A binder for this CopG family transcriptional regulator from Nitrososphaerota faces a mixed chemical problem. The site consists of β-strands and loops where aromatic and aliphatic side chains lie among charges of both signs, so covering the nonpolar surface also means accommodating its polar neighbours.

Target sequence: MHSGIKKRPTEHVSFRIDKGVLENLKSVSKEEKLSLNTYVNQIFDSHVNWDAHASEIGWVIMLKSALKALIKKADRDTIVEIAKDSAESGAKEIALSMRGKYGIAEWISILKDRARSSGFFIKEYREGNKTRLVMHHDMGENWSLFFRTYYESVFFDLGSKVRADHTENSIVIEIESLN

Starting 70-residue minibinder: MSKLTKKEEELLEDIMEIASEYSRQKGNPEFGGYSEELNRWISKEEYARTVAKAFGIKLTDEQVKEFAKI

The predicted pose of the binder on its target:
């Protein structure tokens, strides 16, 4: 049968799952209006693309309210310095560990998973040879400054023409392909 | 004449779009965004002015109304 609709390939596998856990999964999937299969695939995708790597490469889980309060107390020059140093010392290792390659496409993919893991929004807008990434978050302006600086440093190191801006709850990264 | 460059217009549109999506997901579809300064949800017109101010972009009242439709 010829089909014009394309989906990611799938395979069948069977699991024995704790009855209580399975009942919770079914309940949550119904609340979210997802089939159990779809919901479980989302969990597996999240695990293999982020959770399995995050702690080993230095990401930690912290309450948003506590982190927001801590970063609000830092002065702006210190935030910028730490963001640049963190990008320079760690961005390549993160990309190699999580995606196997240090490239623009890989870091855009990592950014999307990072946003998802924290309940943030990100959209990619393309116009010709330019890409604009817009992230929306709830962590305040010092968070914007840190990650704006971090991402600007990463994409600059990857050889992009990059510009970055922010608001108290948005980060904007513009990346231009030179080739 | 207070004409926006294409770049300024696209920037504001993209920011307003994602903020509007966030507001809808949080159950506040009539609002433009959350103001950290005011600690409350603000109107689409207020949010457009806030975002434009952050980028040093001056908007006319008509332009604000236009971005607020996003």
């Amino acid at each position: 049968m010829h089909s014009g609709i394309k989906k990611r390939p799938t395979e069948h596998v069977s699991f024995r799952i704790d009855k209580g856990v399975l009942e919770n999964l079914k309940s949550v999937s119904k609340e979210e209006k997802l089939s159990l299969n779809t919901y479980v695939n989302q969990i597996f995708d999240s695990h293999v693309n982020w959770d399995a790597h995050a702690s080993e490469i230095g990401w930690v889980i912290m309450l948003k309210s506590a982190l927001k309060a801590l970063i609000k107390k830092a002065d702006r020059d210190t935030i910028v310095e730490i963001a640049k140093d963190s990008a320079e010392s760690g961005a390549k290792e993160i990309a190699l560990s999580m995606r196997g390659k240090y490239g623009i496409a890989e870091w855009i993919s990592i950014l999307k998973d990072r946003a998802r893991s924290s309940g943030f929004f990100i959209k990619e807008y393309r116009e010709g040879n330019k890409t604009r990434l817009v992230m929306h978050h709830d962590m305040g302006e010092n968070w914007s400054l840190f990650f704006r600086t971090y991402y600007e440093s990463v994409f600059f190191d990857l050889g992009s023409k990059v510009r970055a801006d922010h608001t108290e709850n948005s980060i904007v990264i513009e990346i231009e392909s030179l080739n | 004449m207070s004409k926006l460059t294409k770049k300024e217009e696209e920037l504001l549109e993209d920011i307003m779009e994602i903020a509007s999506e966030y507001s809808r997901q949080k159950g506040n579809p009539e609002f433009g965004g959350y103001s950290e300064e005011l600690n409350r949800w603000i109107s689409k017109e207020e949010y457009a002015r806030t975002v434009a101010k952050a980028f040093g972009i001056k908007l006319t009242d008509e332009q604000v109304k236009e971005f607020a439709k996003i």

Every structure and effect described here is computed from a predicted complex rather than measured. Each design is made from the best design so far and compared with it.

## Design 1: p.Glu36His

Binder Glu36, in a loop, forms a salt bridge with target Lys68 and lies against target Glu168, sharing a backbone hydrogen bond. The predicted effect on affinity is beneficial, and His36 is carried forward.

Histidine loses the salt bridge but keeps the Glu168 contacts, fits against target Asp138, Met139 and Gly140, and hydrogen-bonds to Asn169 and the Gly140 backbone. A compact polar ring probably suits these acidic loops better than a carboxylate.

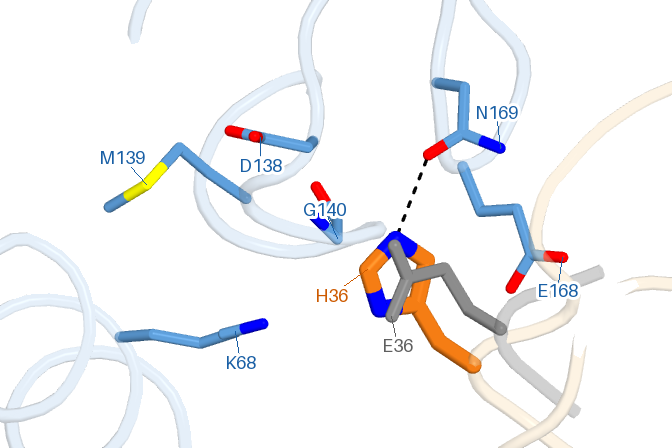
Substitution p.Glu36His, old side chain gray and new orange, with target Lys68, Gly140, Glu168 and Asn169 in blue. The close-ups each come from a single predicted structure, whose polar contacts are dashed; the description keeps to bonds found in a majority of the models.

## Design 2: p.Asp14Asn/p.Gln25Ile/p.Ala54Leu

In the binder's first helix, Asp14 pairs with target Arg132 and touches Tyr125, while Gln25 meets target Phe121. Ala54, in the second helix, touches target Thr167. The computed call is much worse.

All keep their partners, but Asn14 offers Arg132 only a hydrogen bond. The lost charge may matter, although the other substitutions could contribute.

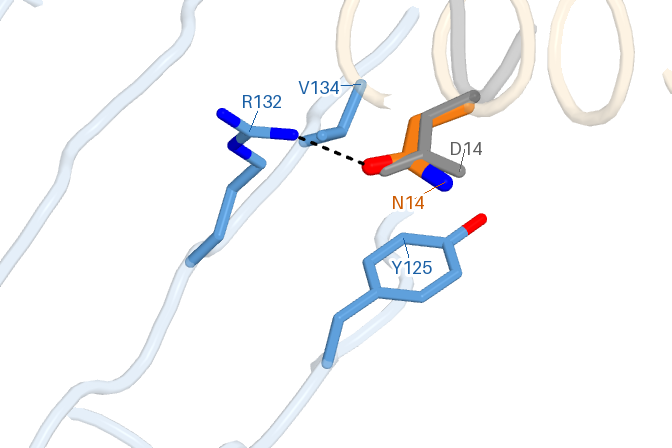
Substitution p.Asp14Asn with target Tyr125, Arg132 and Val134.

## Design 3: p.Lys7Arg/p.Gln25His/p.Asn39Glu

Binder Lys7, in the first helix, pairs with target Glu174 near Arg163. Gln25 rests on target Phe121, and the binder's strand residue Asn39 has no lasting partner. With these substitutions, predicted affinity increases, and all are kept.

Arg7 bridges target Asp165 and Glu174, despite nearby Arg132 and Arg163, and binder Glu10 gains a salt bridge to Arg132. His25 stays on Phe121, while Glu39 grazes target Lys72. Arginine's broad charged group is a plausible reason, but its effect is not isolated.

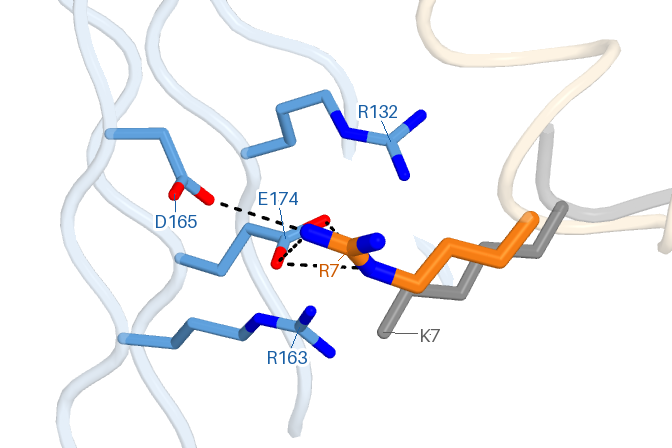
Substitution p.Lys7Arg with target Arg132, Arg163, Asp165 and Glu174.

## Design 4: p.Asp14Glu/p.Ile18Lys

Binder Asp14 pairs with target Arg132, while Ile18, a helical turn along, covers target Phe121, Ile122, Val134, Met135 and His136. With both substitutions included, the binder is expected to underperform the best design so far.

Glu14 keeps the salt bridge, but Lys18 touches only target Lys123, which loses its pairing with binder Glu17 and Glu21. A charge probably fits poorly on this largely nonpolar patch.

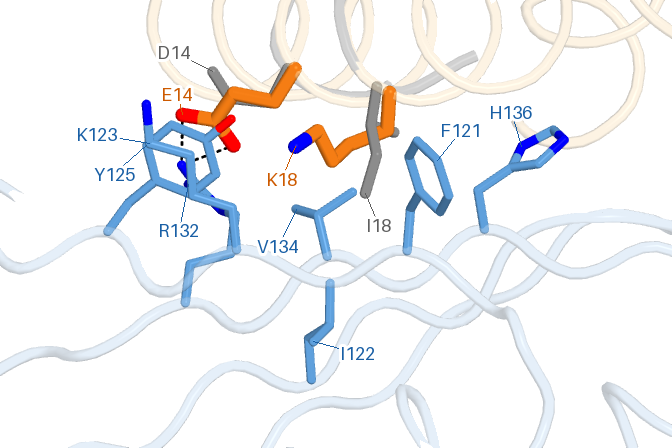
Substitutions p.Asp14Glu/p.Ile18Lys with target Phe121, Lys123, Arg132 and Val134.

## Design 5: p.Arg7Lys/p.His36Asp

Binder Arg7 spans target Asp165 and Glu174, and His36 sits against the target loops bearing Gly140 and Asn169. The modelled effect on affinity is detrimental.

Lys7 loses Asp165. Asp36 pairs with target Lys68 but gives up the ring's packing and brings negative charge near target Glu168. Either substitution could be responsible.

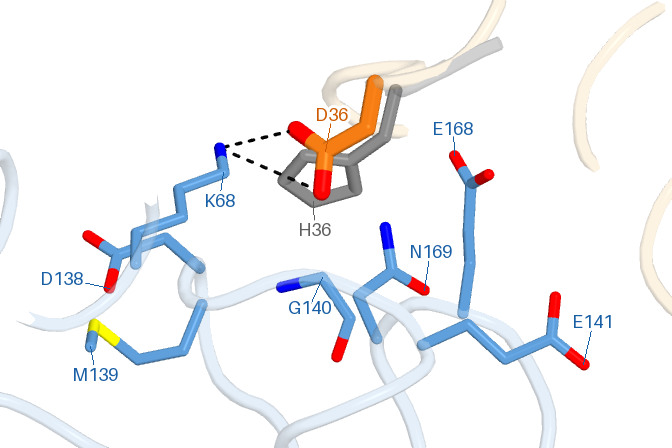
Substitution p.His36Asp with target Lys68, Gly140, Glu141 and Glu168.

## Design 6: p.Asp14Ala/p.His25Gln/p.His36Asp

Binder Asp14 pairs with target Arg132, His25 touches target Phe121, and His36 lies against the acidic loops. Here the prediction is worse.

Gln25 retains Phe121, but Ala14 cannot form a salt bridge, and Asp36 again approaches target Glu168. Regaining target Lys68 apparently fails to offset the losses.

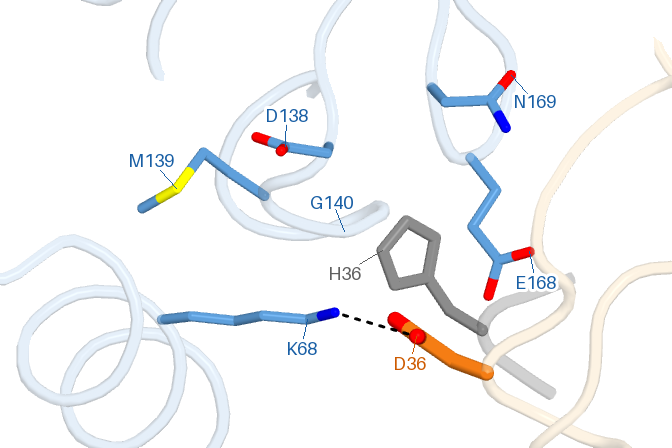
Substitution p.His36Asp with target Lys68, Asp138, Glu168 and Asn169.

## Design 7: p.Tyr34His/p.Glu37Tyr

Binder Tyr34, in a strand, makes a backbone hydrogen bond with target Asn169, and loop residue Glu37 brushes target Glu168. After these substitutions, affinity is predicted to decrease.

Both contacts persist, though binder His36 loses its hydrogen bond to target Gly140. The cost may be indirect, since the substituted residues' own contacts do not explain it.

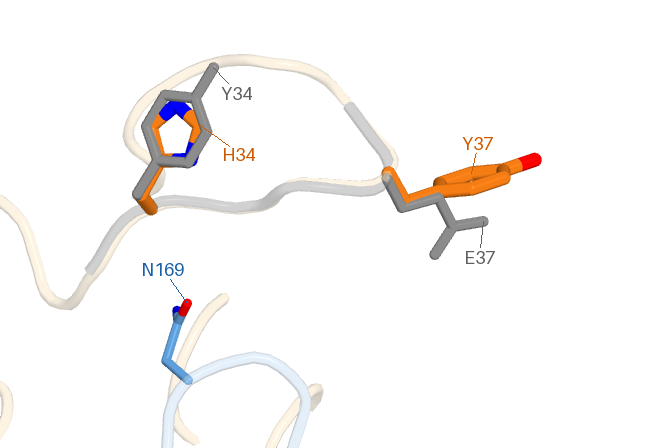
Substitutions p.Tyr34His/p.Glu37Tyr with target Asn169.

## Design 8: p.Ile15Val/p.Thr50Ser

Binder Ile15, in the first helix, rests on target Val172, while Thr50, in the second, just reaches target Glu168. Carrying both substitutions, the binder is expected to outbind the best design so far, and they are retained.

Val15 lightly touches target Val134, Ser170 and Val172, Ser50 has no lasting contact, and binder Phe55 gains target His166. Smaller side chains may let the helices settle more favorably, but neither earns the credit alone.

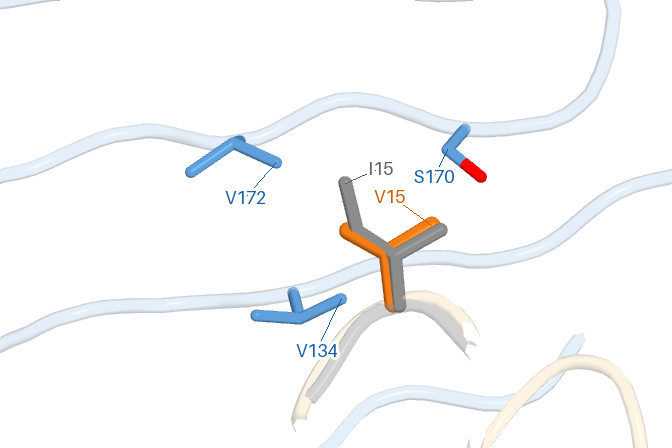
Substitution p.Ile15Val with target Val134, Ser170 and Val172.

## Design 9: p.Arg7Tyr/p.Asp14Glu/p.Tyr47Thr

Binder Arg7 pairs with target Asp165 and Glu174, and Asp14 with target Arg132. Tyr47, in the second helix, hydrogen-bonds to target Asn169. The expected effect on affinity is detrimental.

Glu14 preserves its pairing, but Tyr7 exchanges salt bridges for a hydrogen bond to Glu174, and Thr47 loses touch with the target. These losses probably contribute.

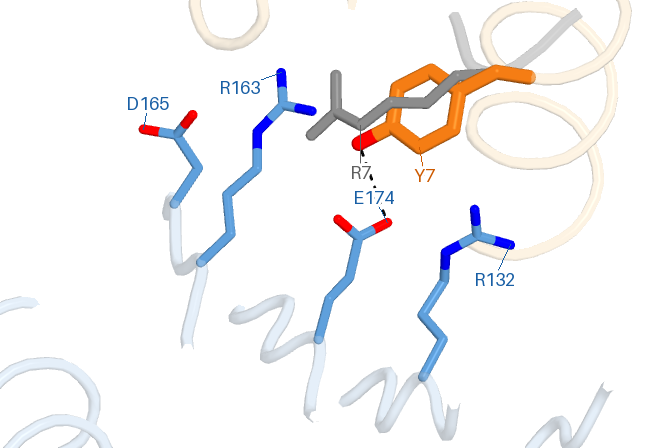
Substitution p.Arg7Tyr with target Arg163, Asp165 and Glu174.

## Design 10: p.Ala19Leu/p.Glu37Asp/p.Tyr47Gln

Binder Ala19, in the first helix, skims target His136. Glu37 has a backbone hydrogen bond with target Glu168, and Tyr47 bonds to target Asn169. The computed verdict is far worse.

Leu19 makes only glancing contacts, Asp37 lies near the like charges of target Glu141 and Glu168, and Gln47 loses the hydrogen bond. Binder Tyr22 also loses target Phe121 and its bond to Asp138. Crowding and repulsion may both be involved.

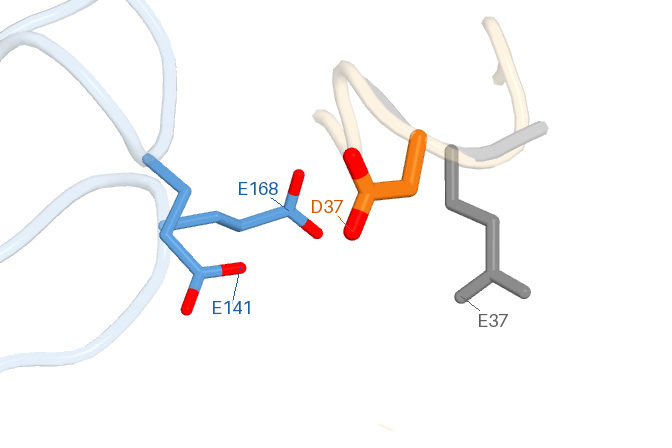
Substitution p.Glu37Asp with target Glu141 and Glu168.

## Design 11: p.Arg7Tyr/p.Val15Leu

Binder Arg7 bridges target Asp165 and Glu174, while Val15 sits lightly by target Val134, Ser170 and Val172. With this pair, modelled affinity falls.

Tyr7 lies against target Arg163 and hydrogen-bonds to Glu174, Leu15 rests on Val172, and binder Phe55 loses target His166. The missing charge, the added bulk or both may be responsible.

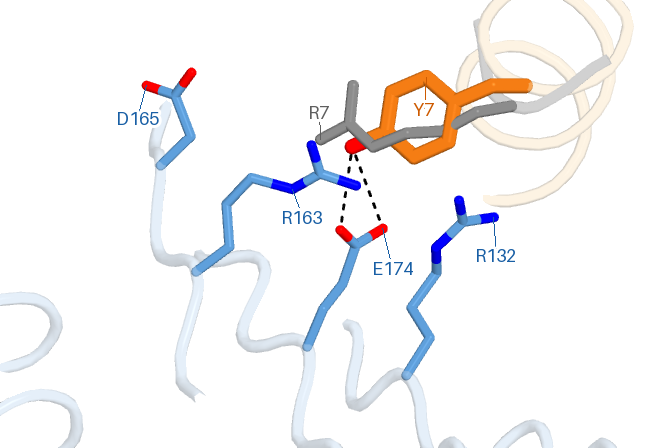
Substitution p.Arg7Tyr with target Arg132, Arg163, Asp165 and Glu174.

## Design 12: p.His25Asp/p.Ser35Lys/p.His36Tyr

Binder His25 meets target Phe121, strand residue Ser35 grazes target Glu168, and His36 bonds to target Gly140 and Asn169. With these changes in place, the binder is predicted to trail the best design so far.

Asp25 stays on Phe121, and Lys35 gains a salt bridge to Glu168. Tyr36 bonds to the backbone of target Asp138 and Met139 in place of Gly140 and Asn169. The larger ring may fit less well, or a carboxylate may be costly beside Phe121.

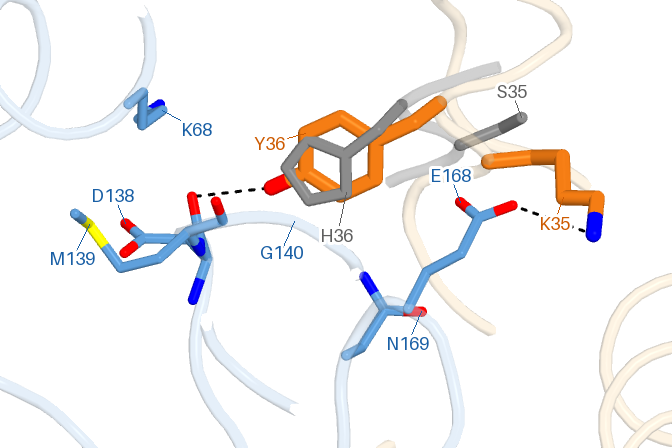
Substitutions p.Ser35Lys/p.His36Tyr with target Asp138, Met139, Gly140 and Glu168.

## Design 13: p.Arg7Asn/p.Ile18Gln/p.Ala19Leu

Binder Arg7 pairs with target Asp165 and Glu174, Ile18 covers the nonpolar patch, and Ala19 skims target His136. The predicted call is much worse.

The binder cannot be placed reliably, so its new contacts are unknown. Removing a charged anchor and a hydrophobic one together is a plausible cause.

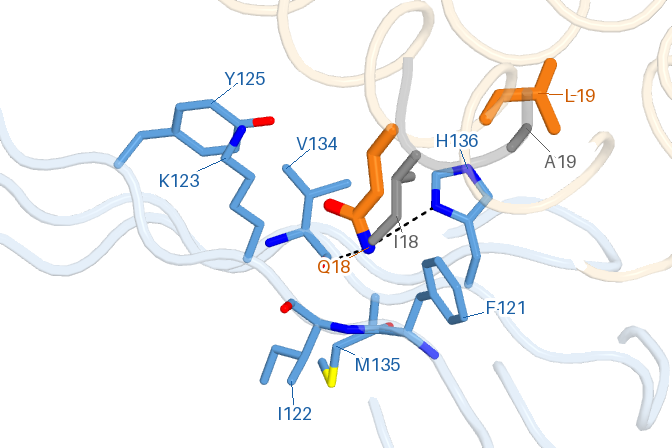
Substitutions p.Ile18Gln/p.Ala19Leu with target Phe121, Val134 and His136.

## Design 14: p.Glu10Asp/p.Tyr34Gly

Binder Glu10, in the first helix, pairs with target Arg132 near Glu127, and Tyr34 has its backbone bond with target Asn169. Given these substitutions, affinity is expected to drop.

The shorter Asp10 loses Arg132 yet remains near Glu127. Gly34 keeps the backbone bond, but binder His36 loses its bond to Asn169, perhaps because glycine loosens the adjoining loop.

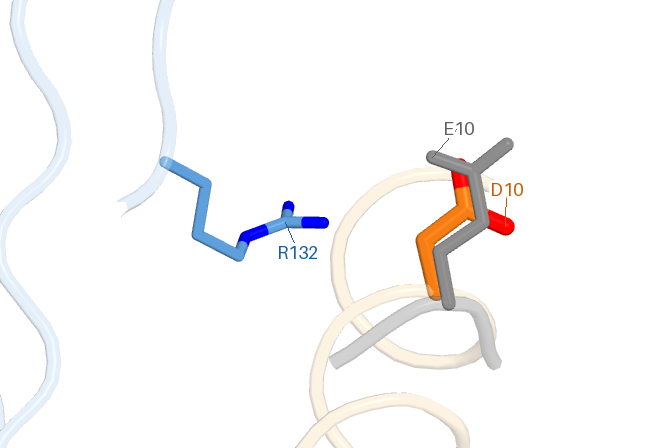
Substitution p.Glu10Asp with target Arg132.

## Design 15: p.Val15Phe/p.Lys26Ser

Binder Val15 lightly contacts target Val134, Ser170 and Val172, while Lys26, further along the helix, brushes target Asp138. With both included, the substitutions are predicted to leave the binder far behind the best design so far.

Phe15 presses on valine's former neighbours plus target Thr167 and Ile171, Ser26 has no stable partner, and binder His36 loses target Asn169. More contact need not mean a better fit, as the ring may wedge the surfaces out of alignment.

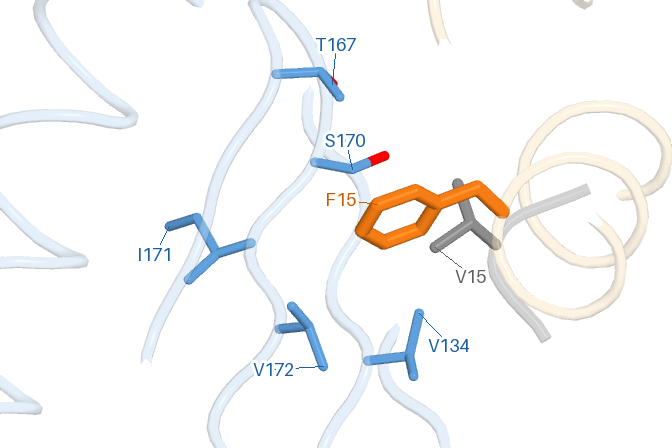
Substitution p.Val15Phe with target Val134, Thr167, Ser170, Ile171 and Val172.

## Design 16: p.Asp14Arg/p.Tyr22Trp/p.Tyr47Ser

Binder Asp14 pairs with target Arg132. Tyr22, in the same helix, lies on target Phe121 and His136 and hydrogen-bonds to Asp138, while Tyr47 bonds to target Asn169. The computed effect on affinity is strongly detrimental.

Arg14 faces a like charge, Trp22 keeps the packing without the hydrogen bond, and Ser47 loses contact. Repulsion probably compounds the lost bonds.

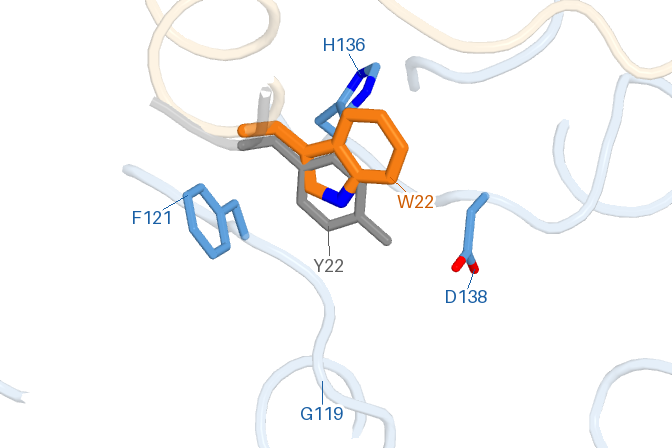
Substitution p.Tyr22Trp with target Phe121, His136 and Asp138.

## What the predictions favor

Design 8 is the best overall, carrying p.Lys7Arg/p.Ile15Val/p.Gln25His/p.Glu36His/p.Asn39Glu/p.Thr50Ser. It is predicted to be far better than the start, with a confidently modelled interface.

Final sequence: MSKLTKREEELLEDVMEIASEYSRHKGNPEFGGYSHELERWISKEEYARSVAKAFGIKLTDEQVKEFAKI

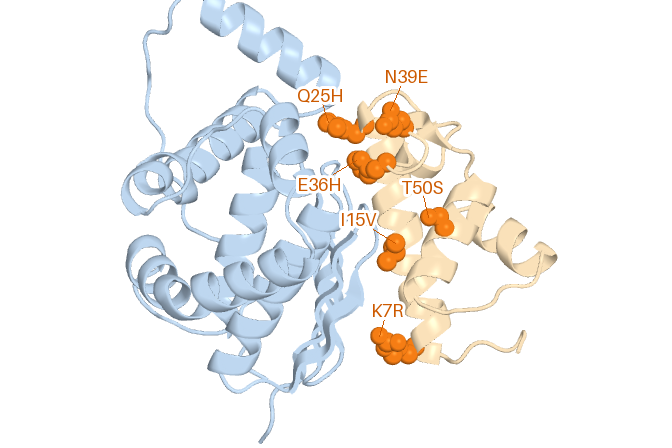
The final complex, with the target pale blue, the binder pale orange and side chains that differ from the start as orange spheres.

The predictions favor a binder helix with a nonpolar centre and matched charges around it. Binder Ile18 and Tyr22 cover the patch around target Phe121 and His136, with a small valine at position 15. Arg7 meets target Asp165 and Glu174, Glu10 and Asp14 meet target Arg132, and Glu17 and Glu21 meet target Lys123.

At the target's loops, they favor histidine at binder position 36, the only substitution tested alone. Binder Tyr47 adds a hydrogen bond to target Asn169, and Phe55 lies against target Asp165, His166 and Thr167.

The cautions are less certain because they come from combined substitutions. The predictions disfavor a polar side chain at binder position 18, bulk at 15 or 19, loss of the matching charge at 7 or 14, a shorter residue at 47, and an acid at 36.